The starting design is an antibody Fv that sets its heavy chain (HC) and light chain (LC) against a largely acidic face of an acyl carrier protein from Actinomycetes. Nothing here was measured experimentally: every structure and binding effect is a computational prediction.

Target: MTPQKARELAALSLEMVAPNIDTARVGWDADLREDLGLDSLDFLSFVEGLSDESGLRIEEDDYPELFTLNGCVAYLTRQA

Starting design: VH: QVQLQESGPGLVAPSQSLSITCTVSGFSLTSYGVNWVRQPPGKGLEWLGMILSGGNTNYNSALKSRLSISKDNSKSQVFLKMNSLHTDDTARYYCARGLDSALAYWGQGTTLTVSS VL: DIVLTQSPASLSASVGETVTITCRASGNIIKFLAWYQQKQGKSPQLLVYSASNLADGVPSRFSGSGSGTQYSLKINSLQPEDFGSYYCQHSWSLPRTFGGGTKLEIK

Backbone model:
Amino acid sequence: MTPQKARELAALSLEMVAPNIDTARVGWDADLREDLGLDSLDFLSFVEGLSDESGLRIEEDDYPELFTLNGCVAYLTRQA
Amino acid sequence: QVQLQESGPGLVAPSQSLSITCTVSGFSLTSYGVNWVRQPPGKGLEWLGMILSGGNTNYNSALKSRLSISKDNSKSQVFLKMNSLHTDDTARYYCARGLDSALAYWGQGTTLTVSS
Amino acid sequence: DIVLTQSPASLSASVGETVTITCRASGNIIKFLAWYQQKQGKSPQLLVYSASNLADGVPSRFSGSGSGTQYSLKINSLQPEDFGSYYCQHSWSLPRTFGGGTKLEIK
Repeated sequence: MTPQKARELAALSLEMVAPNIDTARVGWDADLREDLGLDSLDFLSFVEGLSDESGLRIEEDDYPELFTLNGCVAYLTRQA
Repeated sequence: QVQLQESGPGLVAPSQSLSITCTVSGFSLTSYGVNWVRQPPGKGLEWLGMILSGGNTNYNSALKSRLSISKDNSKSQVFLKMNSLHTDDTARYYCARGLDSALAYWGQGTTLTVSS
Repeated sequence: DIVLTQSPASLSASVGETVTITCRASGNIIKFLAWYQQKQGKSPQLLVYSASNLADGVPSRFSGSGSGTQYSLKINSLQPEDFGSYYCQHSWSLPRTFGGGTKLEIK
């Protein structure tokens, strides 16, 4: 998908699990868990949301790229 | 370049309070969290707690009643405070920054000795 | 709290040997596991994150593996600089916890 659509999807997916985080003000290289405070279940729900909205099967080995919003954009943009 | 450096009092008497400062450079505390870890002499590592970019804190449950983590974003400093010190609190204290759900950047640590 | 049990607690091996250190979690941690090396008097250094990803600058003779509750660190072709202590750590839940450590001595 395009980088623009990937950013919209990543932001939407984060907002669905953490509605108190303002994606317009958050650092997109900040770690969702280490810096922004998502717990493990929030992170898994975020990944599930990315998978559902993108149609991609996301494996556990993919998770390290998905710890940041910019990593998510790179991951989604790379996928056909 | 990411750097963290701890400074503290070195020697403190029992029942007193500890204050250790972590000074950071190469990143902003408004964007990144910081963790505290300690290591008693000859023993393993113990996670103490963290402060998130937004200022929220999480603590080791066994120590929570005695710990407080705060920061000053403008001074690039994170503070660890611990009350009611025991000799068992003698350890090397580290601050560390997480990356990829791991502690990628560590300070050199500072030694605290709790002794009469 | 998730408890991490490392084994062995200590290990002696010769240069050139291959060693494996294990870390068992008391619950499923979904590969949210890191490995650290600590040399005497020094800060810990990250070796592996997310169970199997090498940190920048870590020699390829180190490898991590595992899933669920069972994780391993393997060191191929052991070098003199590899002696020290090794710790696993999970980041699945709070509190974050470390394993008890493995001291690796080179014969």

Binder residues carry HC or LC and are numbered sequentially along each chain; unprefixed residues are the target's. The heavy loops gather around Asp31, Glu34 and Asp35, while the light loops cover Ser40, Phe43, Leu44 and the helical stretch from Glu60 to Phe67. Both chains reach Arg33.

The first step combines LC Ser50→Thr, LC Ser91→Asn and LC Trp92→Tyr, and underperforms in silico. Originally, LC Ser50 rests on Pro64, the backbones of LC Ser91 and LC Trp92 hydrogen-bond to Arg33, and the tryptophan covers Ser40 and Leu44. The variant has no reliable pose, leaving the responsible mutation unclear.

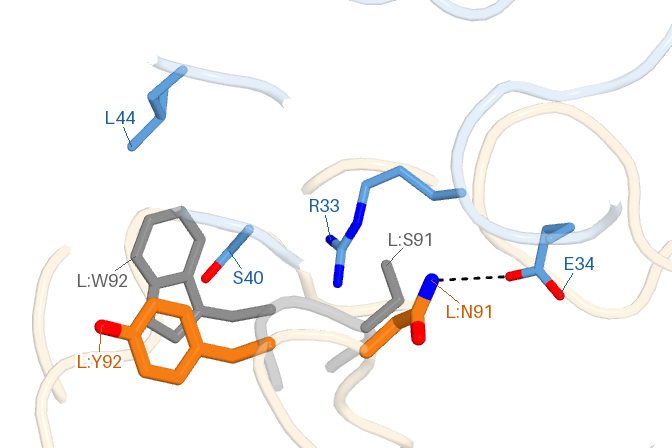
LC Trp92→Tyr and LC Ser91→Asn near Arg33, Glu34, Ser40 and Leu44, with old side chains gray, new ones orange and target residues blue. The close-ups each come from a single predicted structure, whose polar contacts are dashed; the text follows the consensus of the predictions, so the two can differ.

HC Tyr32→Met with HC Ser101→Tyr is predicted to bind more weakly. HC Tyr32 lies against Asp35, and HC Ser101, in CDR-H3, hydrogen-bonds to Asp31 and Arg33 beside Phe67. A bulky ring may not fit the serine's niche, though the variant cannot be placed with confidence.

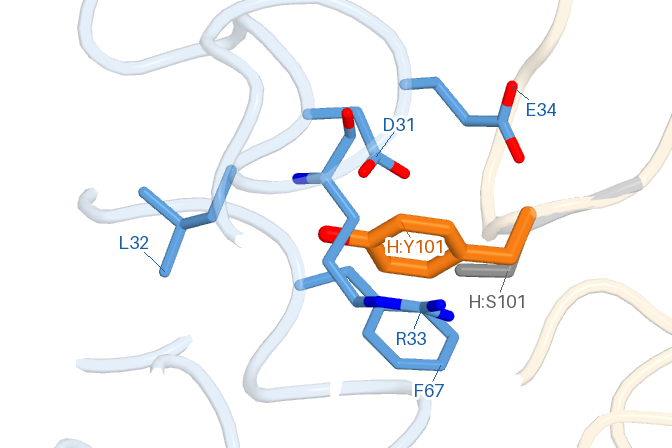
HC Ser101→Tyr, overlaid on the earlier design's pose, near Asp31, Arg33 and Phe67.

Next come HC Ser53→Asp, LC Lys31→Tyr and LC Ser91→Gln, a set disfavored by the calculation. No dependable pose emerges, but charge offers a plausible reason: the mutations remove LC Lys31's salt bridge to Asp61 and put a carboxylate where HC Ser53 bonded to the backbone of Asp35.

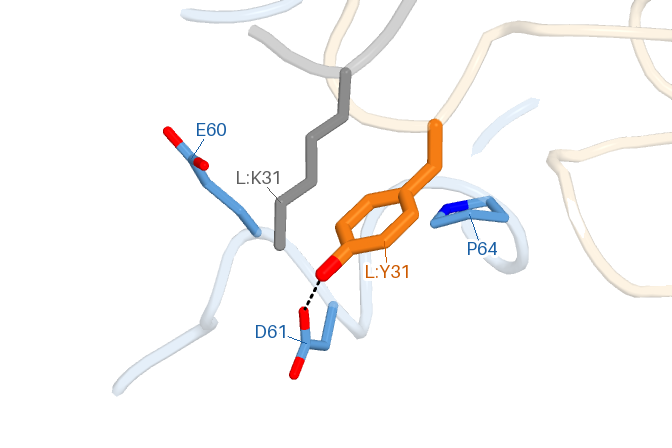
LC Lys31→Tyr beside Glu60, Asp61 and Pro64.

The step with HC Leu52→Phe, HC Asp100→Asn and LC Ser91→Asn outperforms in silico and becomes the running best. In CDR-H2, the leucine lay on Asp35 and Gly37; the phenylalanine covers Glu34 and Gly37. HC Asn100 gives up a backbone hydrogen bond to Asp31 but sheds a negative charge beside it, which may ease repulsion. LC Asn91 keeps the backbone bond to Arg33, and HC Asn35 gains a hydrogen bond to Glu34. The credit belongs to the set.

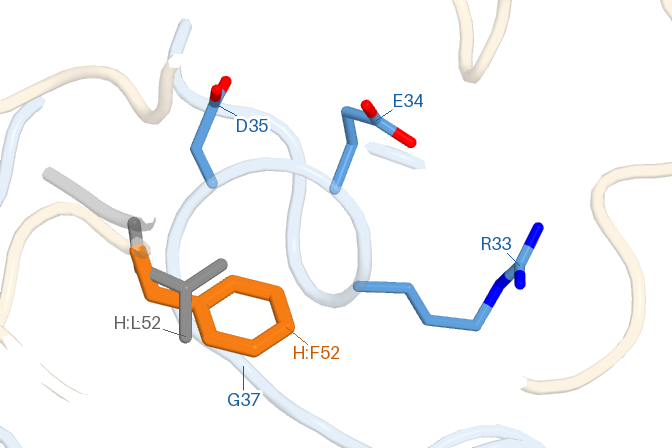
HC Leu52→Phe with Arg33, Glu34, Asp35 and Gly37.

Adding HC Tyr32→Asn, HC Asn100→Asp and LC Phe32→Met is expected to give a weaker binder. HC Asn32 hydrogen-bonds to Asp35 but leaves Ala30, and HC Asp100 regains its backbone bond to Asp31. The methionine keeps Phe43 and Phe67 without reaching Arg33 or Tyr63 as the ring did. Hydrogen bonds from HC Asn35 to Glu34 and HC Ser101 to Asp31 also disappear.

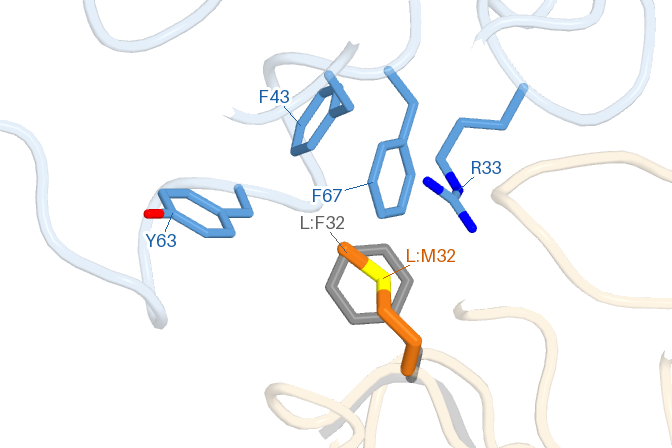
LC Phe32→Met among Arg33, Phe43, Tyr63 and Phe67.

Together, LC Ile30→Asn, LC Ser50→Gly and LC Arg96→Phe are predicted to be severely damaging. The first two loosen packing on Glu60 and Pro64, although LC Asn53 moves against the proline. In CDR-L3, a salt bridge to Glu34 gives way to a nonpolar ring, and Glu34 loses HC Asn35 too. Covering a carboxylate while removing its partners is probably costly.

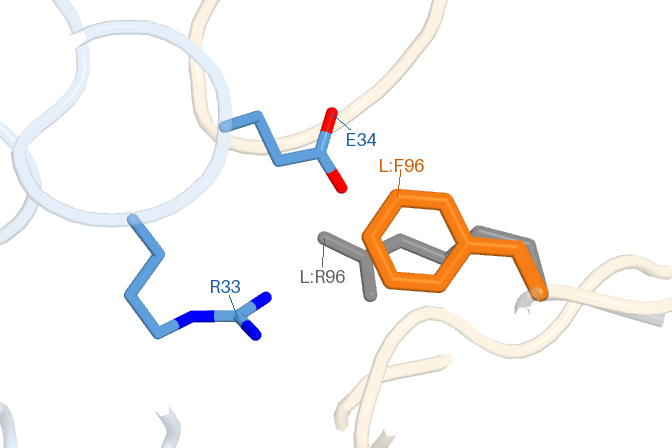
LC Arg96→Phe next to Arg33 and Glu34.

Pairing HC Ser101→Thr with LC Asn91→Ser underperforms by a wide margin, and the pose becomes uncertain. Both original residues hydrogen-bond to Arg33. Threonine retains a hydroxyl, but its extra methyl might crowd the site; the reversion in the light chain could also contribute.

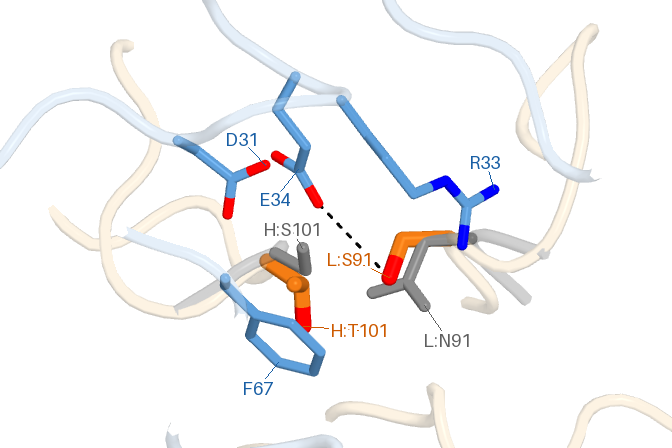
HC Ser101→Thr and LC Asn91→Ser around Asp31, Arg33, Glu34 and Phe67.

LC Ile30→Gly and LC Phe32→Tyr, both in CDR-L1, are strongly disfavored by the calculation. Glycine removes the side chain that leaned on Glu60, and tyrosine adds a hydroxyl to a ring nestled among Arg33, Phe43, Tyr63 and Phe67. Without a trustworthy pose, either remains a suspect.

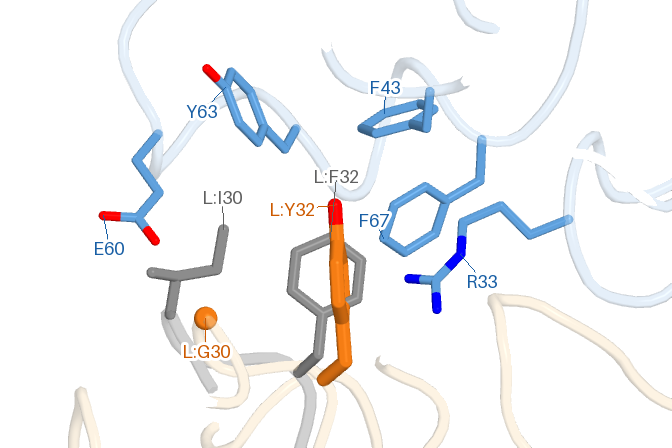
LC Phe32→Tyr and LC Ile30→Gly with Arg33, Phe43, Glu60, Tyr63 and Phe67.

HC Ser31→Ile, alone in CDR-H1, is predicted to bind much more tightly and joins the running best. The serine only grazes Gly27, Ala30, Asp35 and Leu36, and the isoleucine likewise just brushes Gly27, Ala30 and Asp35. A larger nonpolar group may suit this loop's glycine and alanine, but the contacts do not explain so large a gain.

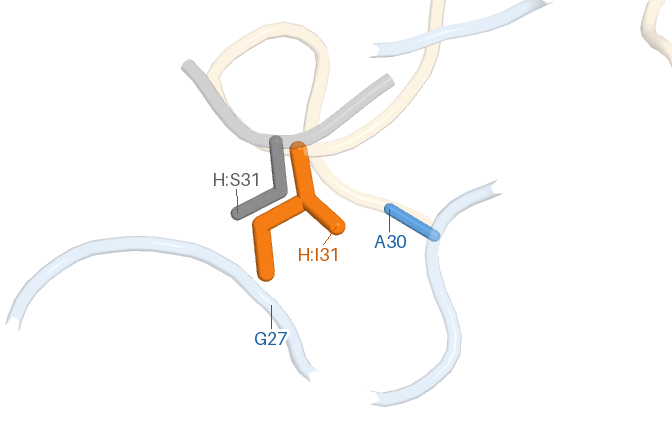
HC Ser31→Ile beside Gly27 and Ala30.

The following step, HC Ile31→Ser with LC Asn53→Ser and LC Trp92→Tyr, is expected to yield a far weaker binder. Its pose is unresolved, though undoing the isoleucine probably accounts for some of the drop. LC Asn53 had only skimmed Pro64, whereas LC Trp92 spanned Ser40, Leu41 and Leu44, a patch tyrosine may cover less well.

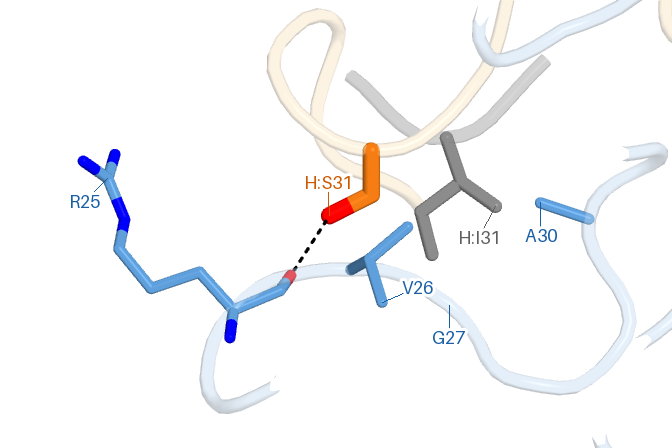
HC Ile31→Ser near Arg25, Val26, Gly27 and Ala30.

HC Gly33→Arg is predicted to be highly damaging by itself, leaving no convincing pose. A positive charge might seem suited to Glu34 and Asp35, but the glycine hydrogen-bonds to Asp35 through its backbone. That close approach probably leaves no room for a long side chain.

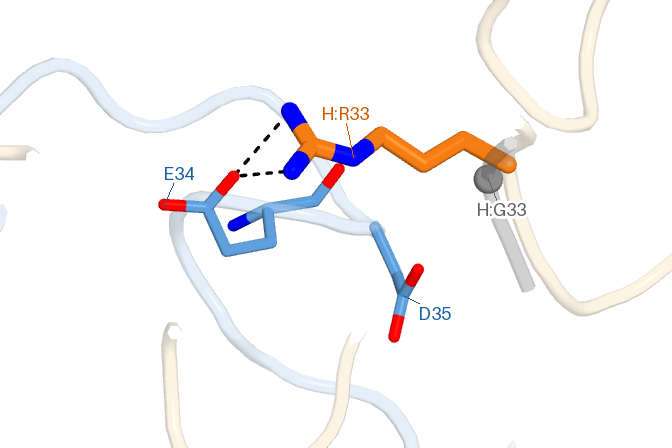
HC Gly33→Arg next to Glu34 and Asp35.

With HC Phe52→Ile and LC Phe32→Leu, the design underperforms heavily in silico. The isoleucine keeps Gly37 but loses Glu34 and Asp35; the leucine holds Phe67 and reaches Pro64 but leaves Arg33, Phe43 and Tyr63. HC Asn35 and the HC Ser101 backbone lose their hydrogen bonds. New contacts from LC Ile30 and LC Trp92 apparently cannot make up for the missing flat rings.

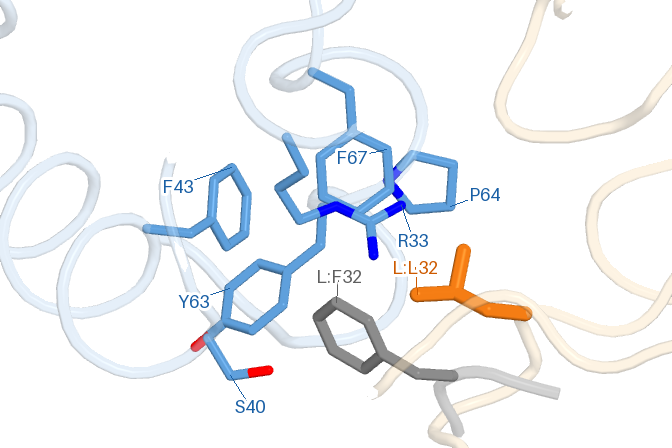
LC Phe32→Leu amid Arg33, Ser40, Phe43, Tyr63, Pro64 and Phe67.

HC Ser101→Tyr returns, this time with LC Ser50→Thr, and is predicted to bind far more weakly, with no settled pose. LC Ser50 only skirts Pro64 and Phe67, so disruption of HC Ser101's bonds to Asp31 and Arg33 seems the likelier cause. Every enlargement of that serine has fared badly, though always alongside another mutation.

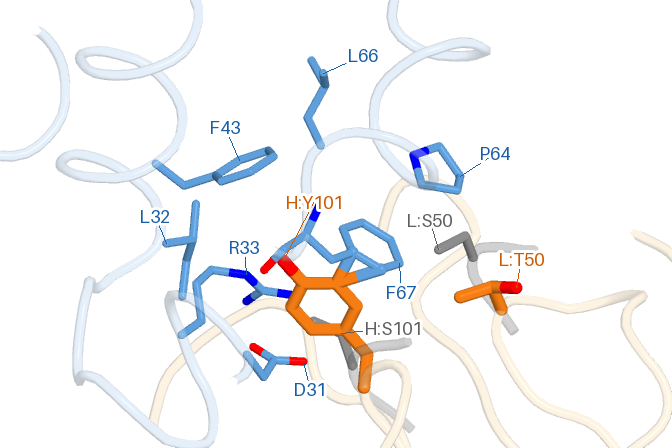
HC Ser101→Tyr and LC Ser50→Thr near Asp31, Arg33, Phe43, Pro64 and Phe67.

Tried alone, HC Tyr32→Asn is disfavored by the calculation. It again exchanges packing on Ala30 for a hydrogen bond to Asp35. HC Asn100 engages Asp31 and Phe67, but HC Ser101 lets go of Asp31, and HC Asn35 of Glu34. The tyrosine may help hold the surrounding network in register.

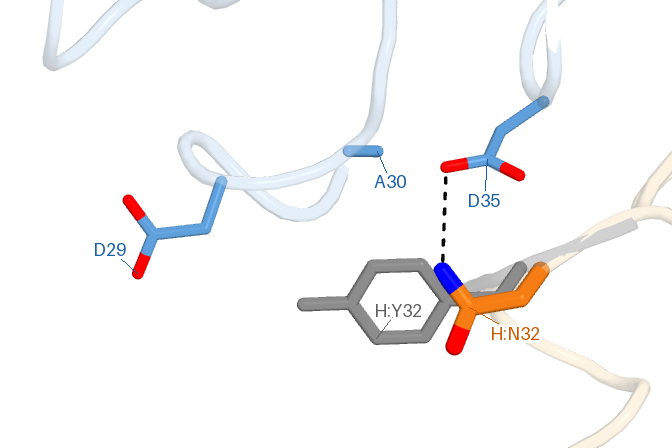
HC Tyr32→Asn with Asp29, Ala30 and Asp35.

HC Ser53→Ala plus LC Arg96→Lys is predicted to be advantageous, and both enter the running best. Alanine drops the hydroxyl's bond to Asp35 while preserving the backbone-to-backbone one. Lysine keeps the Glu34 salt bridge without the arginine's close approach to the like-charged Arg33. Less repulsion is a reasonable explanation, but neither mutation is tested separately.

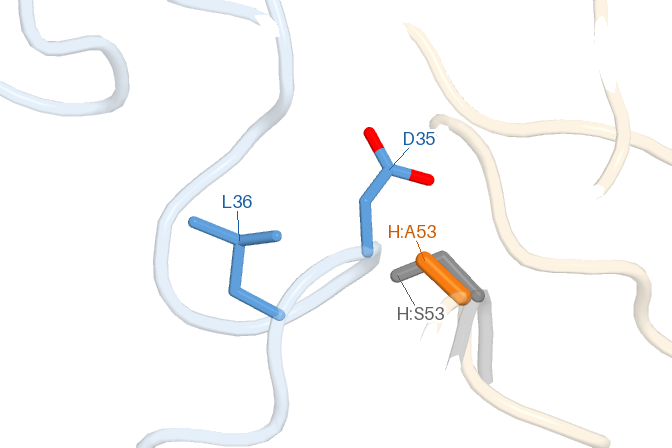
HC Ser53→Ala beside Asp35 and Leu36.

HC Leu103→Val is predicted to be tolerated, with essentially no change, and is not carried forward. The leucine makes only glancing contact with Glu34 and the shorter valine has no lasting contact, consistent with a peripheral role.

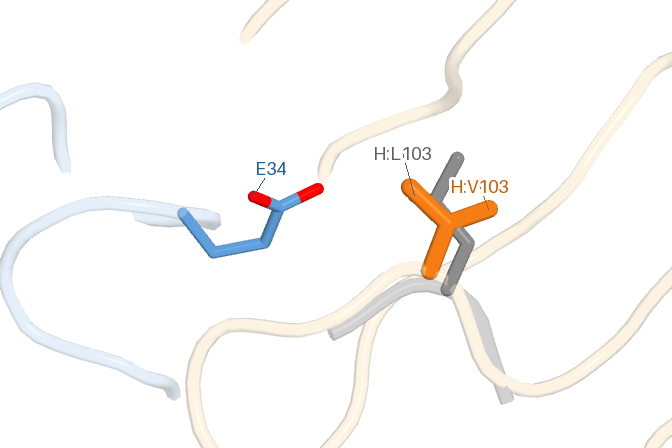
HC Leu103→Val near Glu34.

The best design overall carries HC Ser31→Ile, HC Leu52→Phe, HC Ser53→Ala, HC Asp100→Asn, LC Ser91→Asn and LC Arg96→Lys. It has a confidently modelled interface and is expected to be a much stronger binder than the start.

Final design: VH: QVQLQESGPGLVAPSQSLSITCTVSGFSLTIYGVNWVRQPPGKGLEWLGMIFAGGNTNYNSALKSRLSISKDNSKSQVFLKMNSLHTDDTARYYCARGLNSALAYWGQGTTLTVSS VL: DIVLTQSPASLSASVGETVTITCRASGNIIKFLAWYQQKQGKSPQLLVYSASNLADGVPSRFSGSGSGTQYSLKINSLQPEDFGSYYCQHNWSLPKTFGGGTKLEIK

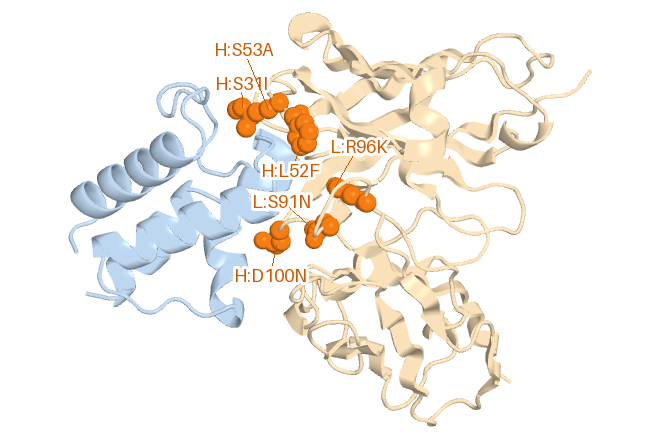
The final complex, with the target pale blue, the binder pale orange and side chains that differ from the start as orange spheres.

Against this target, the predictions favor a close fit around Asp31 to Asp35. Glu34 takes a lysine from LC 96 and a hydrogen bond from HC Asn35. Asp35 meets the backbone of small residues at HC 33 and HC 53, while HC Ser101 links Asp31 to Arg33, which also bonds to the LC Asn91 backbone. Farther out, LC Lys31 pairs with Asp61 and LC Ile30 leans on Glu60.

Around those polar contacts, the favored designs have isoleucine at HC 31 against Gly27 and aromatic rings at HC Tyr32, HC Phe52, LC Phe32 and LC Trp92. The clearest things to avoid are a long side chain at HC 33 and trading HC Tyr32's ring for a small polar group. Combined mutations also argue, less directly, against enlarging HC Ser101, replacing the other rings, removing salt bridges or adding negative charge beside the target's aspartates.